Interviewer: What surface does this nanobody cover?

Designer: A mostly helical patch of LmbU, from Actinomycetes, where aromatic side chains lie among charged ones. All structures and binding effects discussed here are computed, not measured.

Interviewer: The target sequence is: MTKRSLTAVTRPTAGDSHRAAAPTSDRILTTRVGLQIPEAVTFDGWERAGTHLSRIIDTSSWCLGDWLVFGKRRYQDRYRRAVDAVGLDYQTLRNYAWVAGRFELSRRRESLSFQHHAEVAALPAETQDYWLDVAQEGGWSRSALRRAVRDAARRASAGSASVALPRVLVPQDNVELWRRAARYAERDLGPWVIETLNQAAARALG

The starting nanobody is: QVQLVESGGGLVQAEGSLRLSCLVSGDILGLYAIGWYRQAPGKQREFVARILDNGMIDYADSVRGRFTISKDNSKKTLYLQMGSLQPEDTAVYYCRLYSPKSYWGQGTQVTVSS

This is the structural model for those sequences.
């Protein structure tokens, strides 16, 4: 990908006497190939620049993902030529497209990073929304979200105070119906069964 | 149908206290994340406090240290103990349960006079 700086940097003149004469500037200047960081920059100035760059990365990830999803759907053979011209790592481009395809624009949280969304992208839509709500409302880092999602998955697999259910023989046609329903809900069969029984119990006890 | 019934709201003077309750139908309080939200007139509903299904508790910054969320699974009740109340805490308070879709109560009015 060819990248152009949005904020032009005044090139140092020969001898660099002009730059030495203005050492008090704390502005960080973006070039096509890096940052010019004045030695006098404050911690707050440095921190703000990092936040800005992080937002650029997030925006680019979403936009490239959306671009790839659209192009794959609309342009078939021409899609591949355009993807090759972008020049980014193949795995990175696939990841952007996959994540972007899992979230409608209305479900994306501006206060959360692309990577927050990536952590929950494999989950069903309602579960995605739950975790994004929790992370947004709790101010969670990406790492905290990842840990909570993994812990919840482990608890679902093991169960709190797990008890084996009796062995139940199920007709093959019923199991296939259940597999189709789970796939429609974007869930594996086991978690789908547990969630469905929990919902049925909640209705019965209500 | 999951049903949530809030109670305990009312009128209280600034620096006062109230305890809100949310009765949850069925024996499901220990299975799901549950929490409190509030909506002041003319504002969007905002998060107040939540207990996750693993017991972890979150508070909004505006209420941290003043409010305490708790639950009693045997009584099927979620609580919000509100202390050091200020006029900006005036709102309708809602109980929300995640299962995995959200269920909301009807709300209870809390009014804090200055």
């Amino acid at each position: 990908m060819t990248k152009r700086s949005l904020t032009a940097v005044t090139r140092p003149t020969a001898g660099d006497s002009h730059r030495a004469a203005a050492p008090t500037s704390d502005r960080i200047l973006t070039t096509r190939v890096g940052l010019q960081i004045p030695e006098a920059v404050t911690f707050d100035g440095w921190e703000r620049a990092g936040t800005h760059l992080s937002r650029i990365i997030d925006t680019s990830s979403w936009c490239l993902g959306d671009w790839l999803v659209f192009g794959k759907r609309r342009y078939q053979d021409r899609y591949r030529r355009a993807v090759d011209a972008v020049g980014l790592d193949y795995q990175t481009l696939r990841n952007y497209a996959w994540v972007a395809g899992r979230f409608e624009l209305s479900r994306r949280r501006e206060s959360l990073s692309f990577q927050h969304h990536a952590e929950v992208a494999a989950l069903p839509a309602e579960t995605q929304d739950y975790w994004l709500d929790v992370a947004q409302e709790g101010g969670w880092s990406r790492s905290a979200l990842r840990r909570a999602v993994r812990d919840a998955a482990r608890r679902a697999s093991a169960g709190s105070a797990s008890v084996a259910l009796p062995r139940v023989l199920v007709p093959q046609d019923n199991v296939e119906l259940w597999r189709r329903a789970a796939r429609y809900a974007e869930r594996d069969l086991g978690p789908w069964v547990i969630e469905t029984l929990n919902q049925a119990a909640a209705r019965a006890l209500g | 149908q999951v049903q949530l019934v809030e109670s305990g709201g009312g009128l209280v003077q600034a620096e006062g206290s109230l305890r809100l309750s949310c009765l949850v139908s069925g024996d499901i309080l220990g299975l799901y994340a549950i929490g409190w939200y509030r909506q002041a007139p003319g504002k969007q509903r905002e998060f107040v406090a939540r207990i996750l299904d693993n017991g972890m508790i979150d508070y909004a910054d505006s209420v941290r240290g003043r409010f305490t969320i708790s639950k009693d699974n045997s009584k099927k009740t979620l609580y919000l103990q509100m202390g050091s109340l200020q006029p900006e805490d005036t709102a309708v308070y809602y109980c929300r349960l995640y299962s995995p879709k959200s269920y909301w109560g009807q709300g209870t009015q809390v009014t804090v006079s200055s």

With each chain numbered sequentially, not by an antibody scheme, what does Y32N do?

Designer: The binder's Tyr32, in CDR1, has no stable target contact. Predicted affinity increases, and this variant becomes the reference, the best design so far, on which further edits build. Asn32 makes a backbone hydrogen bond with target Tyr130, binder Leu31 settles against Tyr130 and Trp131, and binder Asp58 meets target Gly138. Removing the bulky ring may let the loop sit closer.

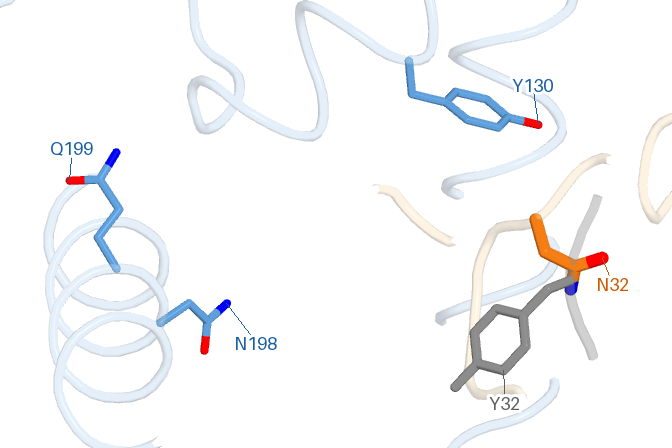
Y32N with target Tyr130, Asn198 and Gln199, the old side chain gray, the new one orange and target residues blue. Each close-up shows one of several predicted models, with close polar atoms joined by dashes; the text goes by what most predictions agree on, which may be fewer bonds.

Interviewer: What about R50H+Y98K+P100L?

Designer: In CDR2, Arg50 touches target Val134, hydrogen-bonds to its backbone and forms a salt bridge with Glu137. In CDR3, Tyr98 lies against target Tyr130 and Asp133 and hydrogen-bonds to Glu137, while Pro100 touches Glu126. Together the edits increase predicted affinity, and all are kept.

His50 retains the Val134 packing and hydrogen-bonds to Glu137. Lys98 preserves the tyrosine's packing and forms a salt bridge with Glu137, and Leu100 still meets Glu126. Binder Leu52 loses Val134, and binder Arg96 its bridge to Asp133. Lysine plausibly suits this acidic stretch, but no edit can be credited alone.

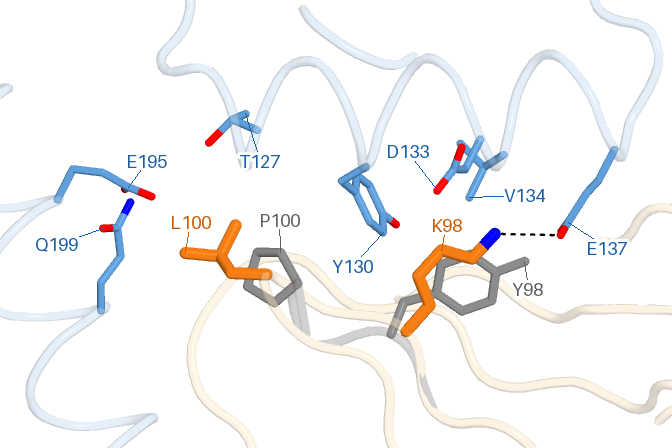
Y98K+P100L with target Tyr130, Asp133 and Glu137, the old binder laid onto the new pose.

Interviewer: And N54G+M56I+S99R?

Designer: Asn54 and Met56 are in CDR2, grazing target Arg155 and resting on Trp140 respectively, while Ser99 in CDR3 brushes target Tyr130. Predicted affinity decreases sharply, so the reference stands. No reliable binding geometry emerges, and this variant alone cannot show which edit is responsible.

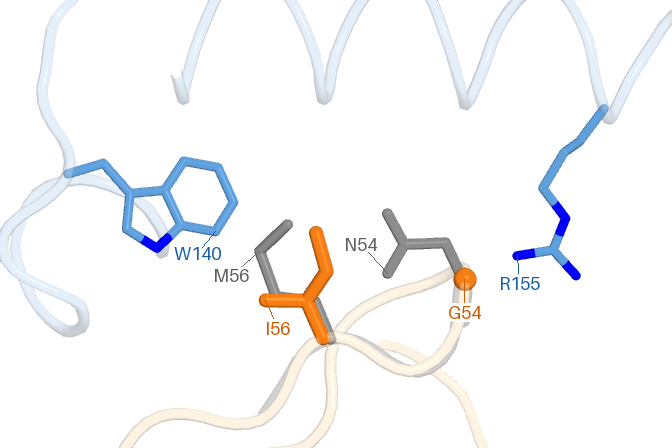
N54G+M56I laid onto the reference pose, with target Trp140 and Arg155.

Interviewer: How does L31K+R96K+K98S fare?

Designer: Leu31 contacts target Tyr130 and Trp131, and both Arg96 and Lys98 pair with target Glu137. There is a large decrease in predicted affinity, with no dependable pose. Putting a charge against the aromatic rings could be costly, as could removing one beside the glutamate.

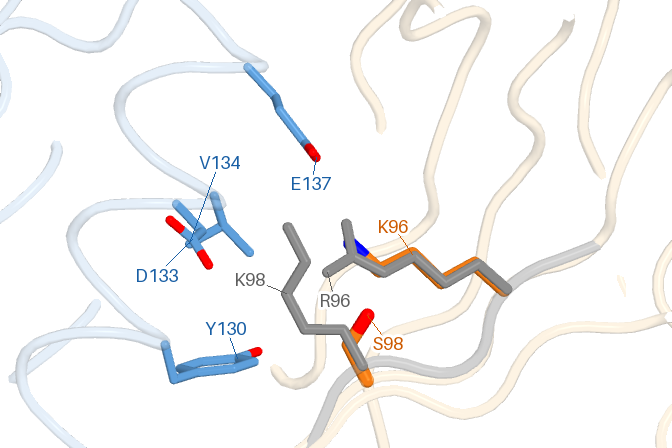
R96K+K98S on the reference pose, with target Tyr130, Asp133 and Glu137.

Interviewer: What happens with L31Y+N32L+N54L?

Designer: Leu31 and Asn32 hold CDR1 against target Tyr130, and Asn54 skims Arg155. Predicted affinity falls steeply, and the binder's placement becomes uncertain. A larger ring and a branched, nonpolar neighbor may fit this loop poorly, though the effects are not separated.

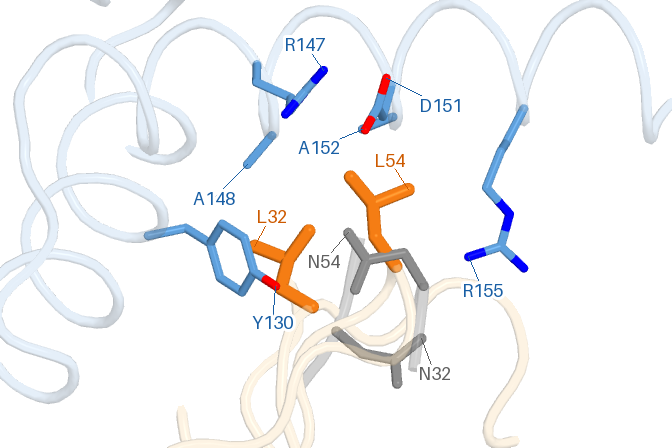
N32L+N54L on the reference pose, with target Tyr130, Ala152 and Arg155.

Interviewer: And S99R by itself?

Designer: Ser99 makes only glancing contact with target Tyr130. Predicted affinity decreases greatly, leaving no trustworthy pose. This edit could therefore account for the loss with N54G+M56I+S99R. So faint a contact doesn't explain it, but perhaps arginine lacks room or reshapes CDR3.

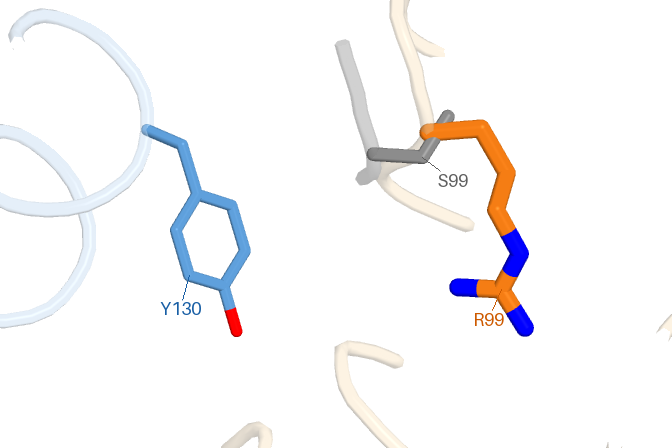
S99R on the reference pose, with target Tyr130.

Interviewer: What does L52Y do?

Designer: Leu52, in CDR2, leans on target Trp140. The edit brings a large drop in predicted affinity and no convincing complex. Tyrosine is longer, more rigid and polar at its tip, so it may not fit a space that suits leucine.

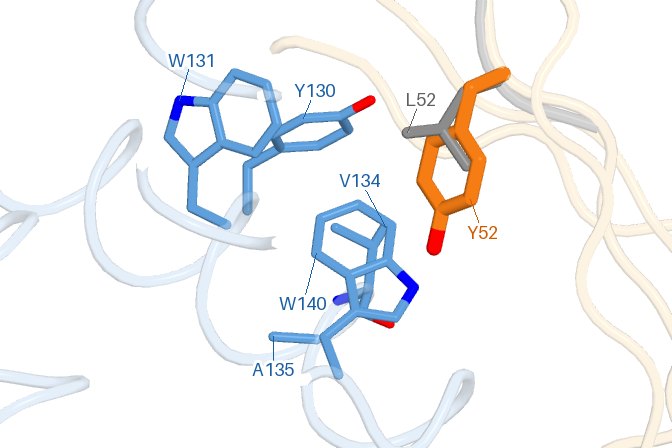
L52Y on the reference pose, with target Trp131, Val134 and Trp140.

Interviewer: What about N54G alone?

Designer: Asn54 just reaches target Arg155. Predicted affinity is essentially unchanged, and the reference stays. Glycine keeps the marginal contact, while binder Lys98 gains a salt bridge with target Asp133. The asparagine side chain seems dispensable.

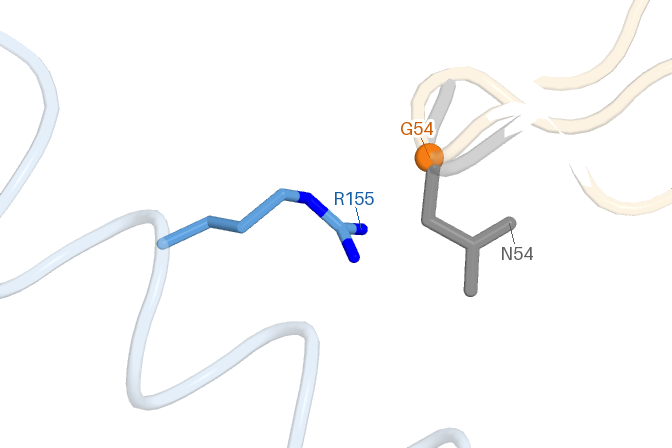
N54G with target Arg155.

Interviewer: And L31W+D58T+L100R?

Designer: Leu31 sits against target Tyr130 and Trp131, Asp58 in CDR2 touches target Gly138 and hydrogen-bonds to Trp140, and Leu100 meets Glu126. Predicted affinity is far lower, with no reliable pose. Tryptophan may crowd the rings, or threonine may miss the hydrogen bond. Any attraction between arginine and Glu126 apparently cannot compensate.

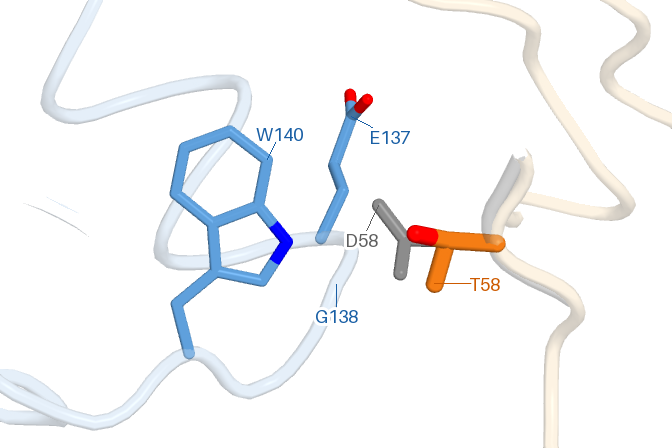
D58T on the reference pose, with target Glu137, Gly138 and Trp140.

Interviewer: How about L31S+H50N+L100H?

Designer: The leucines cover the target's aromatic pair and Glu126, while His50 engages Val134 and Glu137. A steep decrease in predicted affinity follows, and the new contacts are uncertain. Serine would offer the rings much less nonpolar surface, although either accompanying edit could also matter.

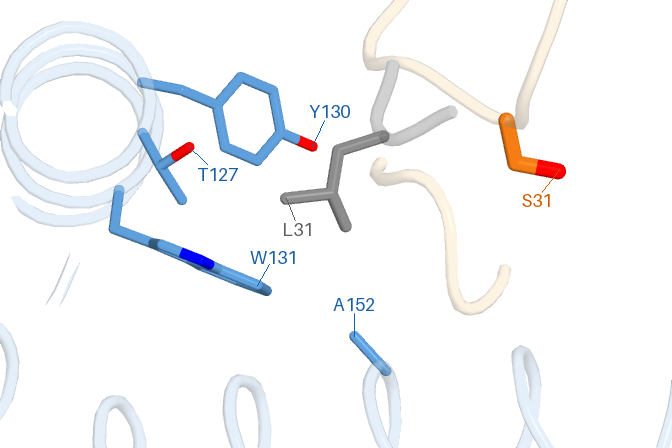
L31S on the reference pose, with target Thr127, Tyr130, Trp131 and Ala152.

Interviewer: What comes of L52M+N54K+R96Y?

Designer: Leu52 touches target Trp140, Asn54 grazes Arg155, and Arg96 pairs with Glu137. Predicted affinity drops heavily, without a credible pose. Tyrosine cannot replace a salt bridge, and lysine might repel Arg155, but neither explanation is isolated.

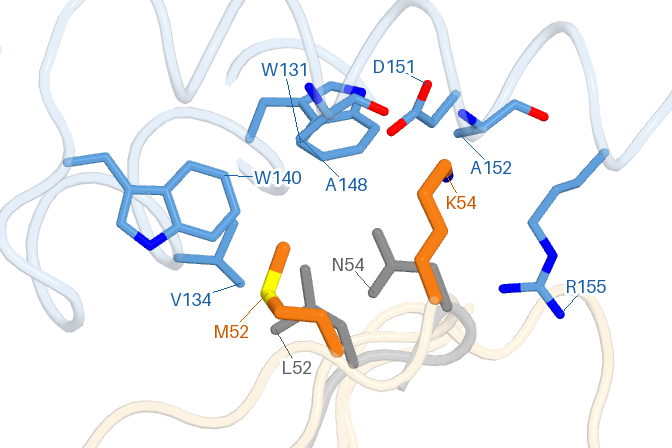
L52M+N54K on the reference pose, with target Val134, Trp140 and Arg155.

Interviewer: And M56I alone?

Designer: Met56 rests on target Trp140. Predicted affinity holds about level, so the edit is not adopted here. Isoleucine covers the same ring, and binder Leu52 regains target Val134. Either hydrophobic side chain appears adequate.

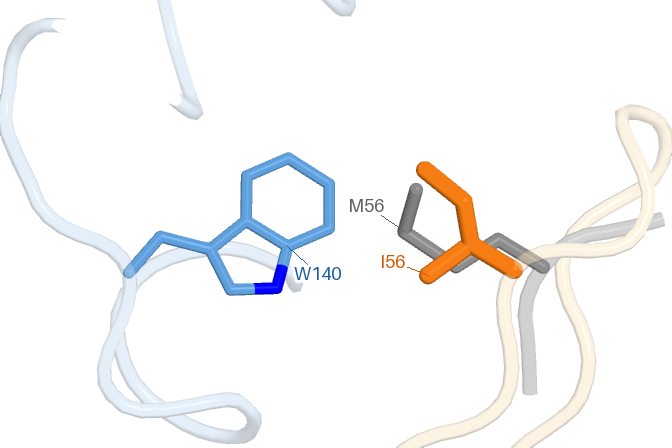
M56I with target Trp140.

Interviewer: What about L29I+L52N+K98R?

Designer: Leu29, in CDR1, has no lasting target contact. Leu52 meets target Trp140, and Lys98 spans Tyr130, Asp133 and Glu137. The variant greatly decreases predicted affinity and cannot be placed reliably. Asparagine may sacrifice hydrophobic packing, and arginine, despite keeping the charge, has a broader tip than lysine.

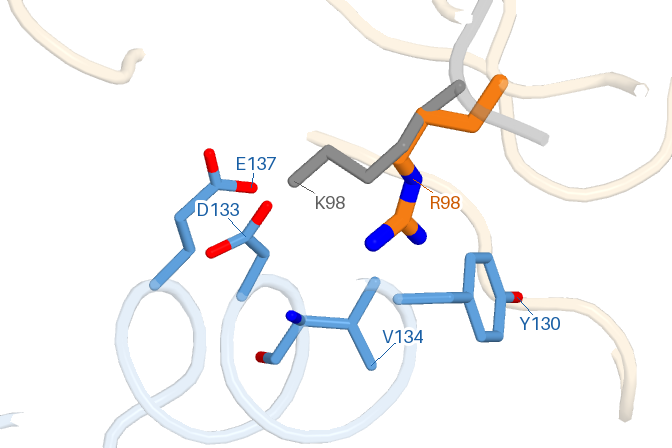
K98R on the reference pose, with target Tyr130, Asp133 and Glu137.

Interviewer: What does D58E change?

Designer: Asp58 contacts target Gly138 and hydrogen-bonds to Trp140. Predicted affinity decreases, so aspartate stays. Glutamate keeps the hydrogen bond but lies against Trp140 instead of Gly138, suggesting that the shorter acid fits this corner better.

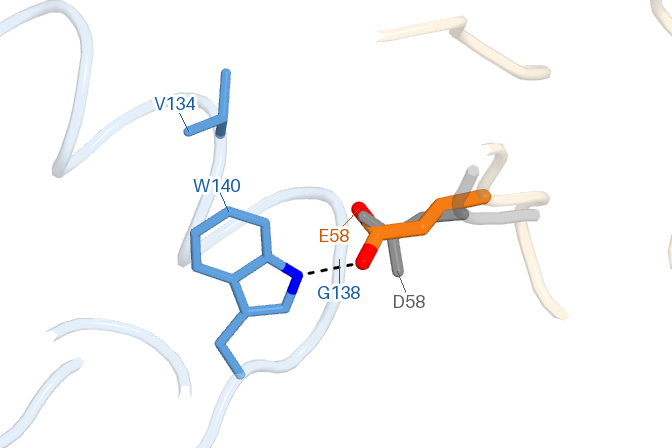
D58E with target Val134, Gly138 and Trp140.

Interviewer: And L29N+N54G+M56I?

Designer: Leu29 lacks a steady partner, Asn54 brushes target Arg155, and Met56 covers Trp140. Predicted affinity increases, making this the reference. The edited positions keep much the same contacts, and binder Leu52 recovers target Val134, as with M56I alone. Since N54G and M56I were each neutral, L29N or the combination may be responsible. The contacts don't explain the gain.

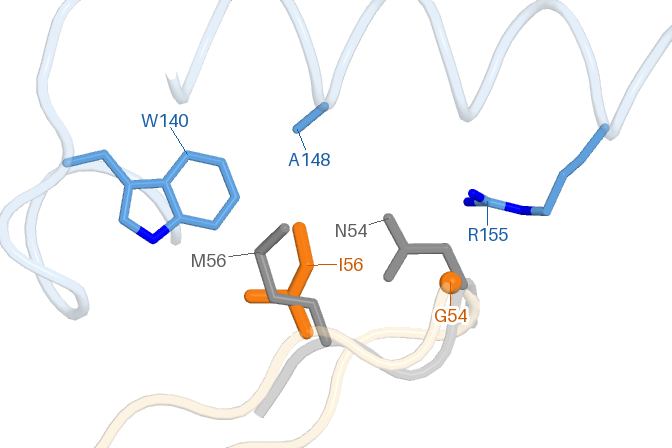
N54G+M56I with target Trp140, Ala148 and Arg155.

Interviewer: How does N32D fare?

Designer: Asn32 has the backbone hydrogen bond with target Tyr130. Predicted affinity decreases sharply, no dependable pose remains, and asparagine is retained. Aspartate is nearly the same size, so the likely cause is its negative charge near an acidic helix, or the loss of an amide that supports the loop.

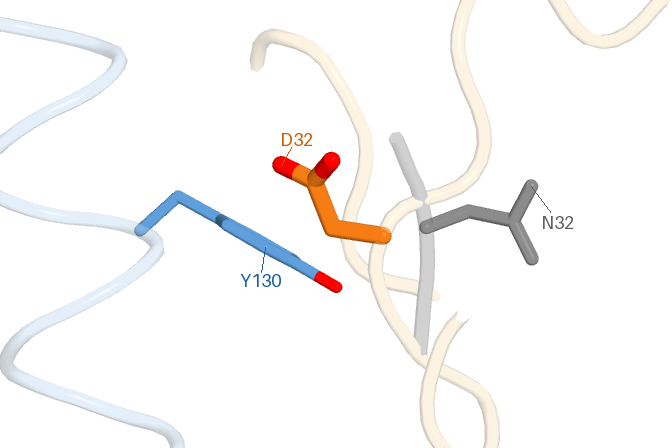
N32D on the reference pose, with target Tyr130.

Interviewer: Which design comes out best overall?

Designer: The one carrying Y32N, R50H+Y98K+P100L and L29N+N54G+M56I. Its predicted affinity is far above the start's, and its interface is modelled with confidence.

Its sequence is: QVQLVESGGGLVQAEGSLRLSCLVSGDINGLNAIGWYRQAPGKQREFVAHILDGGIIDYADSVRGRFTISKDNSKKTLYLQMGSLQPEDTAVYYCRLKSLKSYWGQGTQVTVSS

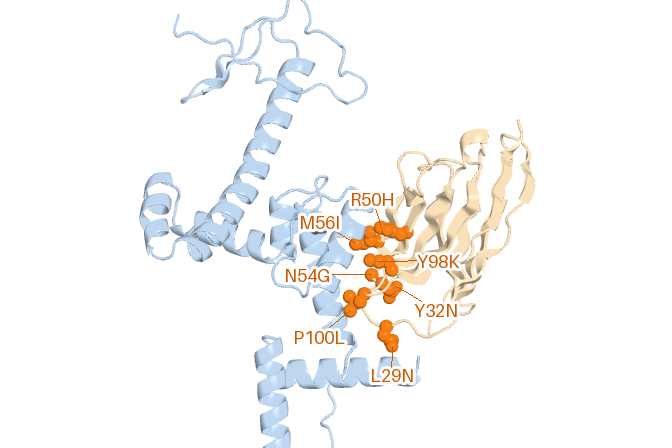
The final complex, target pale blue and binder pale orange, with side chains that differ from the start as orange spheres.

Interviewer: So what does this target want from a binder?

Designer: The predictions favor medium-sized hydrophobic side chains against its rings: binder Leu31 on target Tyr130 and Trp131, Leu52 on Val134 and Trp140, and isoleucine or methionine at 56 on Trp140. Asparagine is preferred at binder position 32.

Around target Asp133 and Glu137, they favor positive charges and hydrogen bonds, supplied by binder Arg96, Lys98, His50 and framework Tyr37, with framework Phe47 packed alongside. Binder Asp53 pairs with target Arg155, Asp58 hydrogen-bonds to Trp140, and Leu100 covers Glu126. Binder position 54 can do without a side chain.

Single edits argue against aspartate at 32, tyrosine at 52, arginine at 99 and, less strongly, glutamate at 58. Replacing Leu31 or Arg96 also looks risky, though that evidence comes only from combined edits.